Designing a minibinder against a bifidobacterial F420 reductase

The starting design is an 84-residue minibinder modelled against an NADPH-dependent F420 reductase from an unclassified Bifidobacterium.

Starting design: MVELTEEEYKKVIEKMKKVAKNVVLPKEKEKLLDVIENMPKEKNEDGEYVIEADEQEYIVRTLYDAGYGLDSEDFEIAINLLEK

Target: MSNMVVLGSGAVGTGICKALRNAGHAVTSINTSTSKENGATAIRQADFVFLAIPLKAALSLQDNWVDALTGKTVIDMTNPLTPDFANLTVGFKDSAGEQVTKALPKAKVVKALNAVLAPNHDLRSFEKGQMFVPVSGEETSAGTVVDLLRSIGFDAQYVGDITCSRYIEPMAEVLIRLAYMQNQGTGIALKLMRA

Structure prediction before any mutation:
């Protein structure tokens, strides 16, 4: 049992809240209607903070929430998408994970769950242990995120420091294109096949 | 299956319509508007609106697909009522 804060109440935020609550965690959802003081208090009490908001919003959090994130493990679920979702806005030598890390320099930012399509964060009909979630960030804090996500039922795997977000974010775009541009629907996910 | 009181049903419809106004992907907006139009029109004997399990699953997935990329309390309220 850990105290979780989920920033964002859209499809991604609602999905991860359900997944965390199903796993027995206490979850506080905060968003733009949450008072600045109440949001900061929730963040200070959290063991983990999930950024389930668009990248632009994650890069422009209000100062007292940024301050409250000091020392916190922050799961960056953002993708650097064009407005139509058809392309990434950055890549190769930059990533959303790196930009969030620069915007939150006192937090322990970990890229994870960006390549899970809403509504699949609570696994839906996927078998536990099968949905591959690549994780990047500082090894110790990323390791705690890997452990958390495995306990929920994901196949979470550490892939390297935060610069590995450059590889993880394109994986999300592949799924987005299959789901929406190729009309396969959102009941798809990544699986790491093992011999 | 979900059973919604008249107040809950009106809230779900209100929130789904607000989500529909901001949907990013046009195909997903059309699907959500169609779902809204085809929501149950009649109460059961207990005065509640009933959405059967397969229809509930379709409505919920349609709403999630339409809500992708949005940060909306309206979305959260609608989903929580549909999956209460």

Binder residues Val24, Leu25, Glu28 and Tyr68 gather around target Phe85 and Tyr180. From helix 3, binder Tyr64 rests on target Ala11, Ala118 and Pro119. The following loop and helix 4 run along the target stretch from Ser9 to Lys18. Every structure here, and every gain, loss or absence of change, is estimated by computation rather than measured. Each design adds a binder mutation to the reference, meaning the best design so far.

1. Q: What does Val60Ile do in helix 3? A: Predicted binding is essentially unchanged, so the starting design remains the reference. Both side chains only graze target Arg124, and a new backbone hydrogen bond from binder Asp65 to target Tyr180 brings no evident benefit.

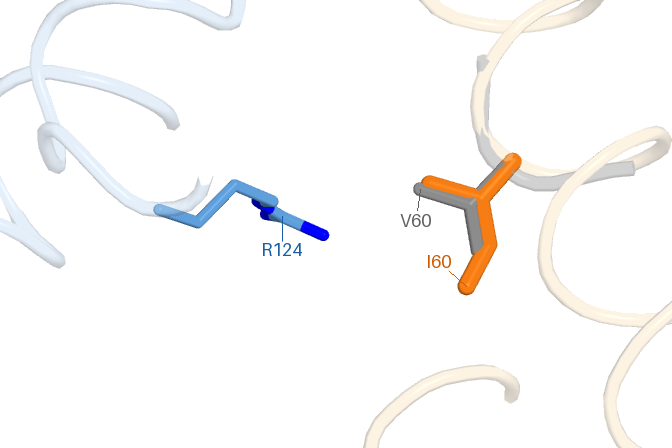
Val60Ile beside target Arg124, with the old side chain gray, the new one orange and the target blue. Here and below, any dashes link polar atoms that lie close in one sampled model; the text follows the consensus of the predictions, so the two can differ.

2. Q: What if Asp65Asn removes a charge from helix 3? A: Predicted affinity holds steady, and Asp65 stays. The amide lies against target Thr186 and hydrogen-bonds to it as the acid does, suggesting that the charge is dispensable.

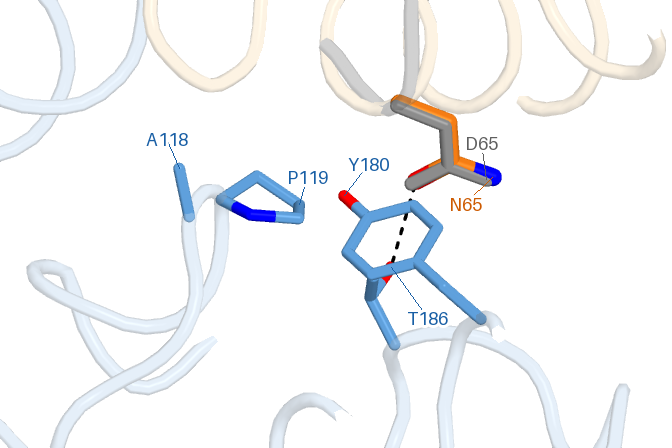
Asp65Asn with target Ala118, Pro119, Tyr180 and Thr186.

3. Q: And if Glu83Ala removes one from helix 4? A: Predicted binding is reduced, and the mutation is dropped. Binder Glu83 forms salt bridges with target Lys18 and Arg124, which alanine cannot do. That is a plausible cause, although this design cannot be placed reliably on the target.

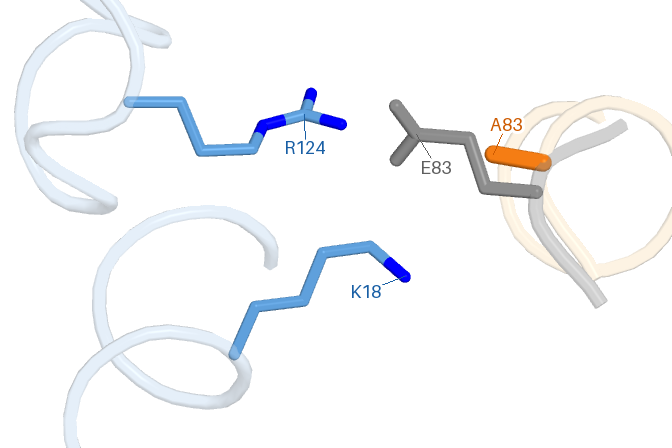
Glu83Ala with target Lys18 and Arg124.

4. Q: How does Gly67Tyr fare in the loop after helix 3? A: It is disfavored by the calculation and set aside. The glycine just brushes target Ala11. A bulky ring may not fit there, but the modelled complex is too uncertain to confirm this.

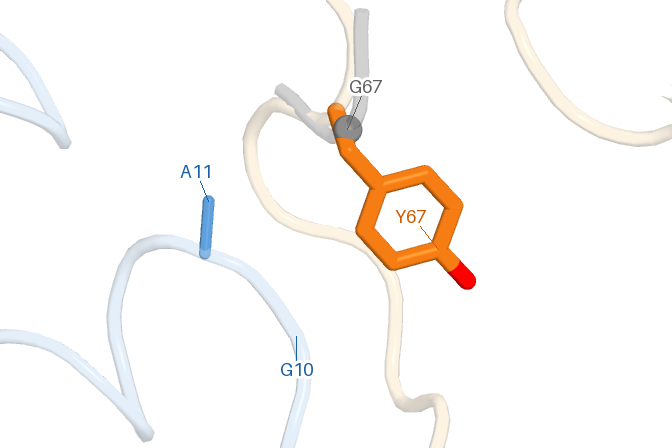
Gly67Tyr with target Gly10 and Ala11.

5. Q: What follows from Phe75Ser in helix 4? A: Predicted affinity decreases sharply, so Phe75 stays. Its ring covers target Gly10, Ala11 and Thr14, a surface that small, polar serine would probably leave exposed. No dependable arrangement emerges for this design.

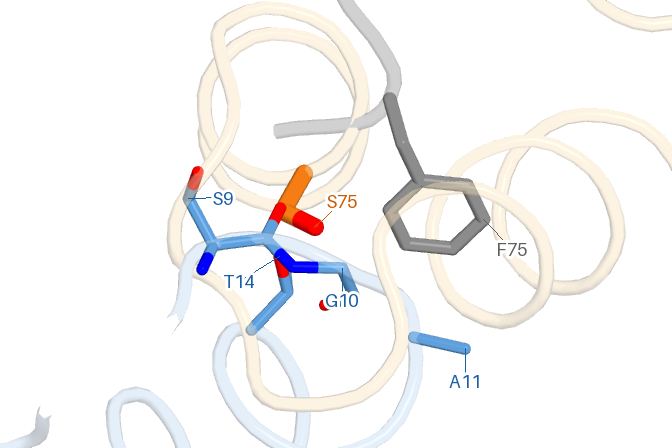
Phe75Ser, laid onto the reference pose, with target Ser9, Gly10, Ala11 and Thr14.

6. Q: Back in the loop, what does Asp71Trp do? A: It is predicted to improve binding, and this design becomes the reference. The aspartate hydrogen-bonds to the backbone of target Ser9. Tryptophan holds Ser9 through its own backbone and settles against target Gly8, Asn31, Thr32, Ile53, Pro54 and Ala57. Burial of the broad indole probably drives the gain, though neighbors also adjust: binder Gly67 gains a backbone hydrogen bond with target Ala11, while binder Tyr68 leaves target Tyr180.

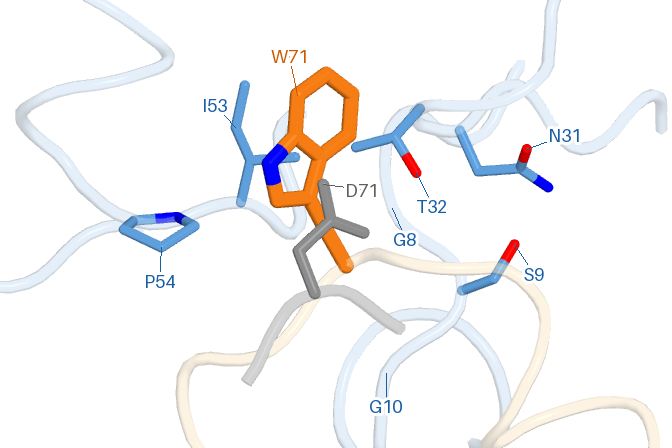
Asp71Trp with target Gly8, Ser9, Asn31, Thr32, Ile53 and Pro54.

7. Q: What happens with Gly67Asp in the same loop? A: Predicted affinity increases, and Asp67 joins Trp71 in the reference. Where glycine offers a backbone hydrogen bond to target Ala11, aspartate bonds to that residue's backbone and nestles against target Gly10 and Ala11. Binder Tyr64 also gains a hydrogen bond to target Lys18, while binder Arg61 lets go of target Pro119 and Thr186. Given the tyrosine result, position 67 seems to suit a short hydrogen-bond acceptor.

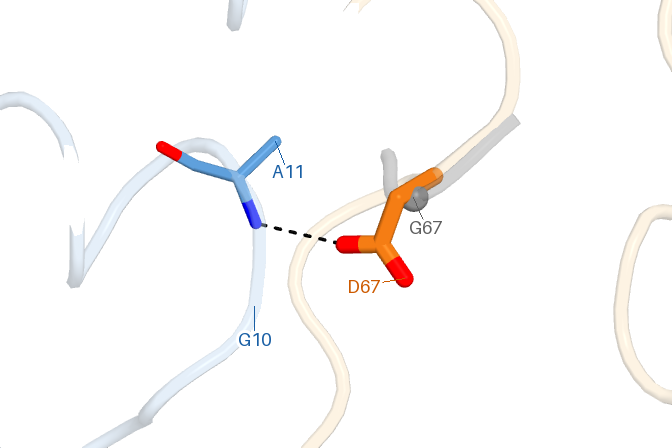
Gly67Asp with target Gly10 and Ala11.

8. Q: How does the loop's other glycine respond to Gly69Thr? A: Predicted binding is about the same, and Gly69 is retained. Glycine skims target Gly10 to Val12 and Ala52 to Pro54. Threonine only skims Gly10 and Pro54, adding no firm contact.

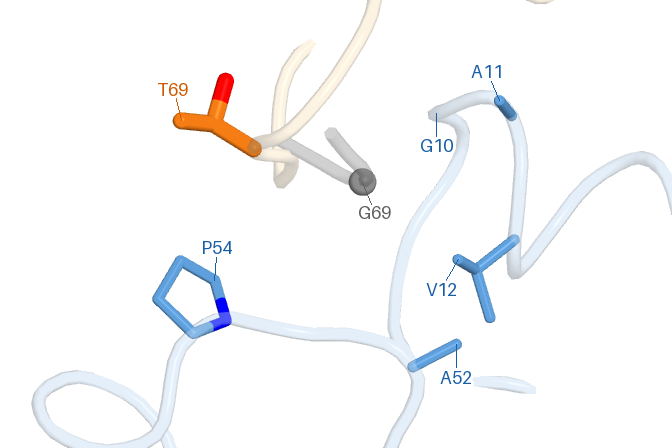
Gly69Thr with target Gly10, Ala11, Val12, Ala52 and Pro54.

9. Q: What about Leu70Gln, next along the loop? A: It is predicted to boost binding greatly and is carried into the reference. Leucine shares a backbone hydrogen bond with target Gly10. Glutamine keeps it and adds another with target Ser9, while binder Asp67 eases off Gly10. The polar side chain may help the loop settle, but these backbone contacts do not fully explain so large an effect.

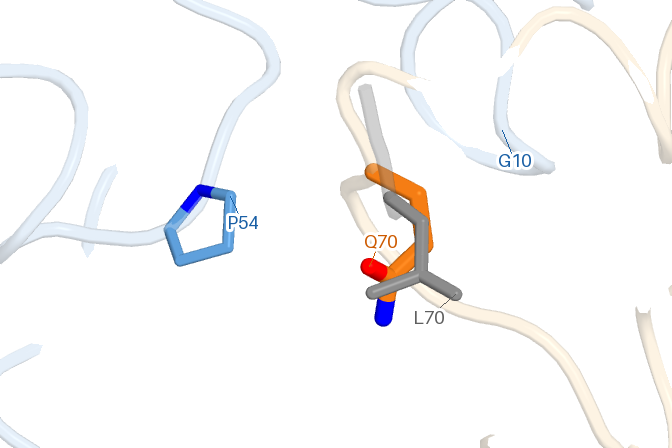
Leu70Gln with target Gly10 and Pro54.

10. Q: What does Gly69Ile do in this loop? A: The calculation shows no real preference, so the reference stands. Isoleucine turns glancing contacts with target Val12, Ala52, Ile53 and Pro54 into close packing, and binder Glu76 gains a hydrogen bond to target Ser29. The contacts do not explain why this brings no advantage.

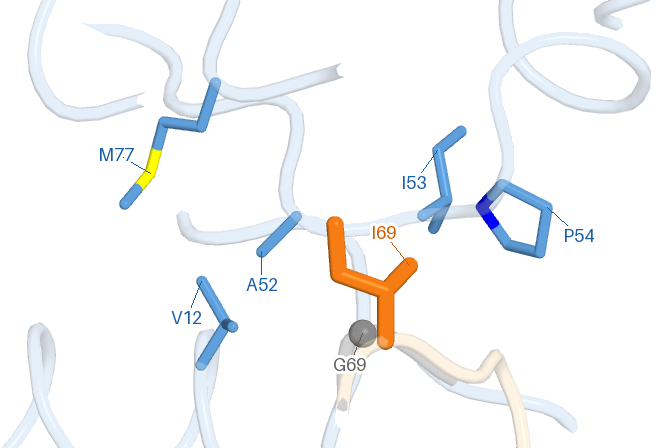
Gly69Ile with target Val12, Ala52, Ile53, Pro54 and Met77.

11. Q: In the loop before helix 2, how does Val24Phe fare? A: It is predicted to impair binding and is not kept. Valine sits against target Phe85, whereas phenylalanine lies on target Pro83, and binder Leu25 picks up target Asp84. The new contacts apparently fail to replace the smaller residue's fit.

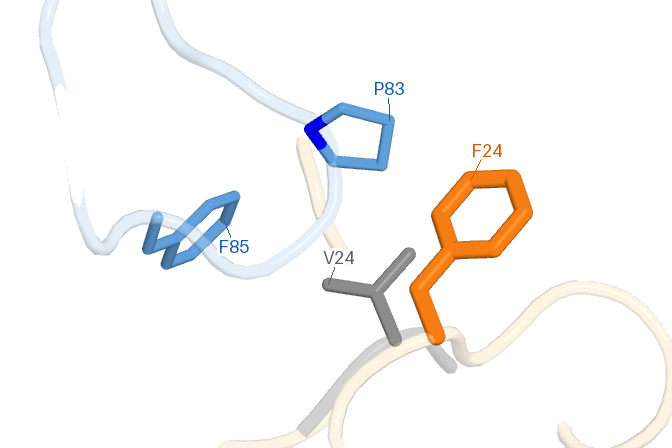
Val24Phe with target Pro83 and Phe85.

12. Q: What comes of Tyr64Glu in helix 3? A: Predicted binding is greatly reduced, and Tyr64 stays. Tyrosine lies on target Ala11 and Pro119 and hydrogen-bonds to target Lys18. Glutamate keeps only Pro119 and adds a salt bridge to target Arg124, seemingly a poor exchange. Binder Trp71 also loses a backbone hydrogen bond with target Thr32.

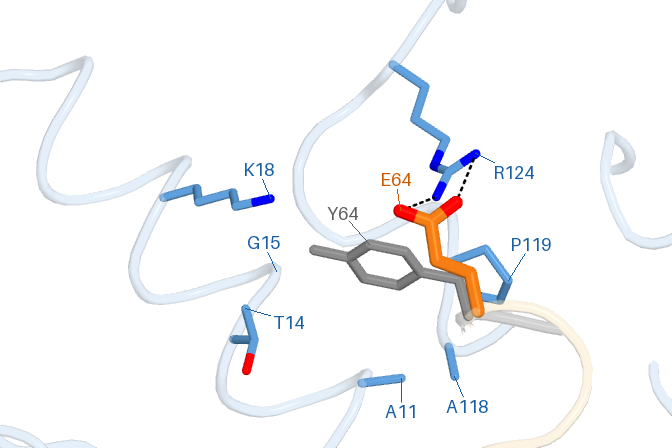
Tyr64Glu with target Ala11, Lys18, Pro119 and Arg124.

13. Q: One residue along, what does Asp65Ser do? A: It leaves predicted affinity about level, and the reference keeps Asp65. Serine preserves the backbone hydrogen bond to target Tyr180 but gives up target Thr186, while binder Gln70 gains a backbone bond with target Ala52. The Thr186 contact therefore looks nonessential.

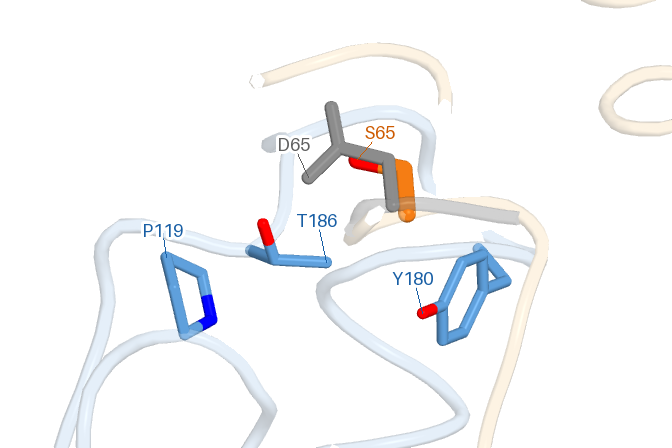
Asp65Ser with target Pro119, Tyr180 and Thr186.

14. Q: How does the loop respond to Gln70Ile? A: The calculation strongly disfavors it, so Gln70 remains. The backbone hydrogen bond with target Gly10 survives, but the one with target Ser9 disappears. Leucine shows the same pattern, suggesting that these hydrophobic side chains hold the loop in a less suitable shape.

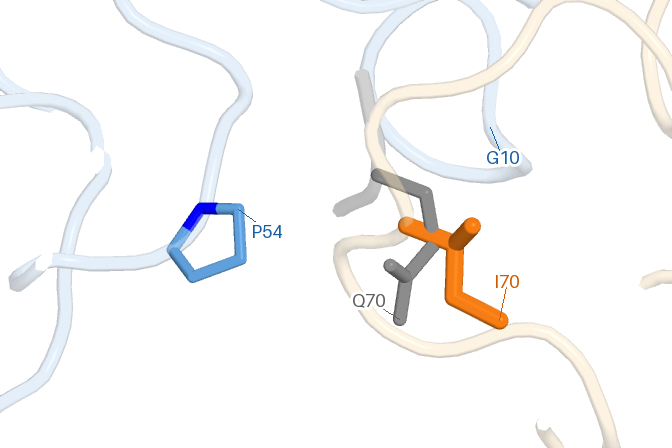
Gln70Ile with target Gly10 and Pro54.

15. Q: What does Tyr64Met do in helix 3? A: It is predicted to diminish binding severely and is discarded. Like glutamate, methionine keeps target Pro119 but loses target Ala11 and Lys18, and binder Trp71 again loses its bond with target Thr32. Since charged and nonpolar replacements both suffer, tyrosine's combination of ring and hydroxyl probably matters.

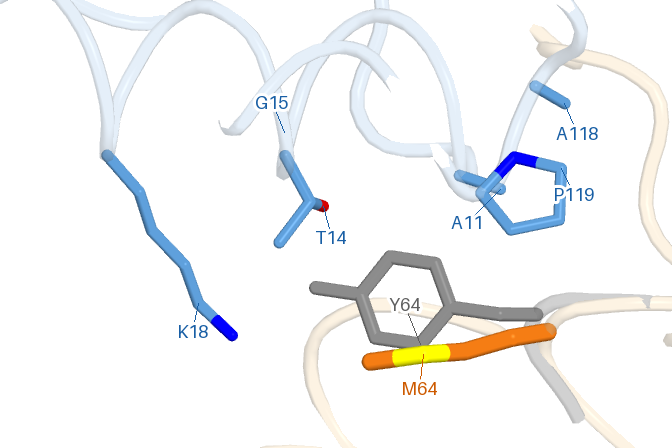
Tyr64Met with target Ala11, Lys18, Ala118 and Pro119.

16. Q: And Phe75Met in helix 4? A: Predicted affinity decreases steeply, leaving the reference as it is. The design has no trustworthy placement, so its contacts are unknown. With serine also disfavored, the surface of target Gly10, Ala11 and Thr14 appears to prefer a flat, rigid ring over hydrophobicity alone.

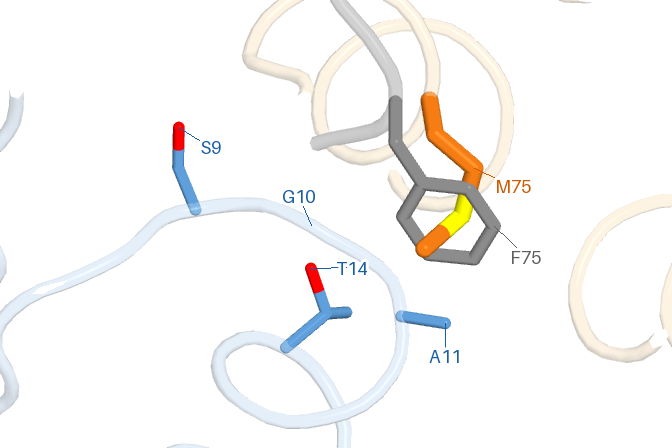
Phe75Met with target Ser9, Gly10, Ala11 and Thr14.

The best design overall is design 9, which carries Gly67Asp, Leu70Gln and Asp71Trp. Its predicted binding is greatly improved over the start, and its interface is modelled with confidence.

Final design: MVELTEEEYKKVIEKMKKVAKNVVLPKEKEKLLDVIENMPKEKNEDGEYVIEADEQEYIVRTLYDADYGQWSEDFEIAINLLEK

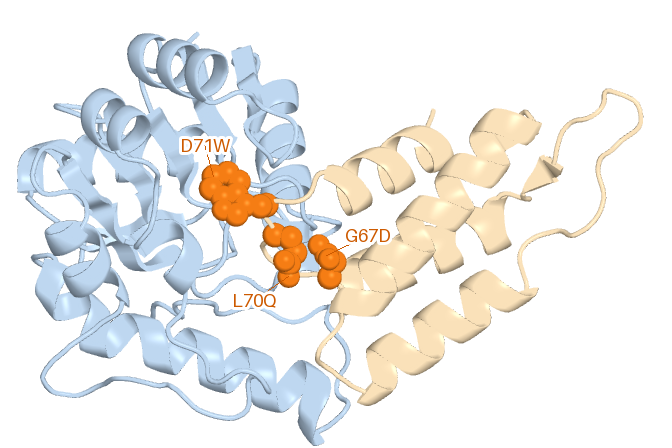
The final complex, with the target pale blue, the binder pale orange and the side chains that differ from the start as orange spheres.

What does this target want from a binder? The predictions favor a loop that hydrogen-bonds along the target backbone from Ser9 to Val12, with a short acceptor, aspartate, at binder position 67 and glutamine at 70. At 71 they favor tryptophan, which ends up in a largely hydrophobic pocket that includes target Leu7, Ile30, Ile53, Ala57, Leu61 and Trp65.

Around that loop, they favor keeping the binder's aromatic Tyr64 and Phe75 over target Ala11, its acidic Glu83 opposite target Lys18, and its compact Val24 against target Phe85. Binder positions 60, 65 and 69 tolerate the mutations tried without gaining from them. The calculations argue against bulky rings at 24 or 67, leucine or isoleucine at 70, removing the acid at 83, and giving up the ring at either 64 or 75.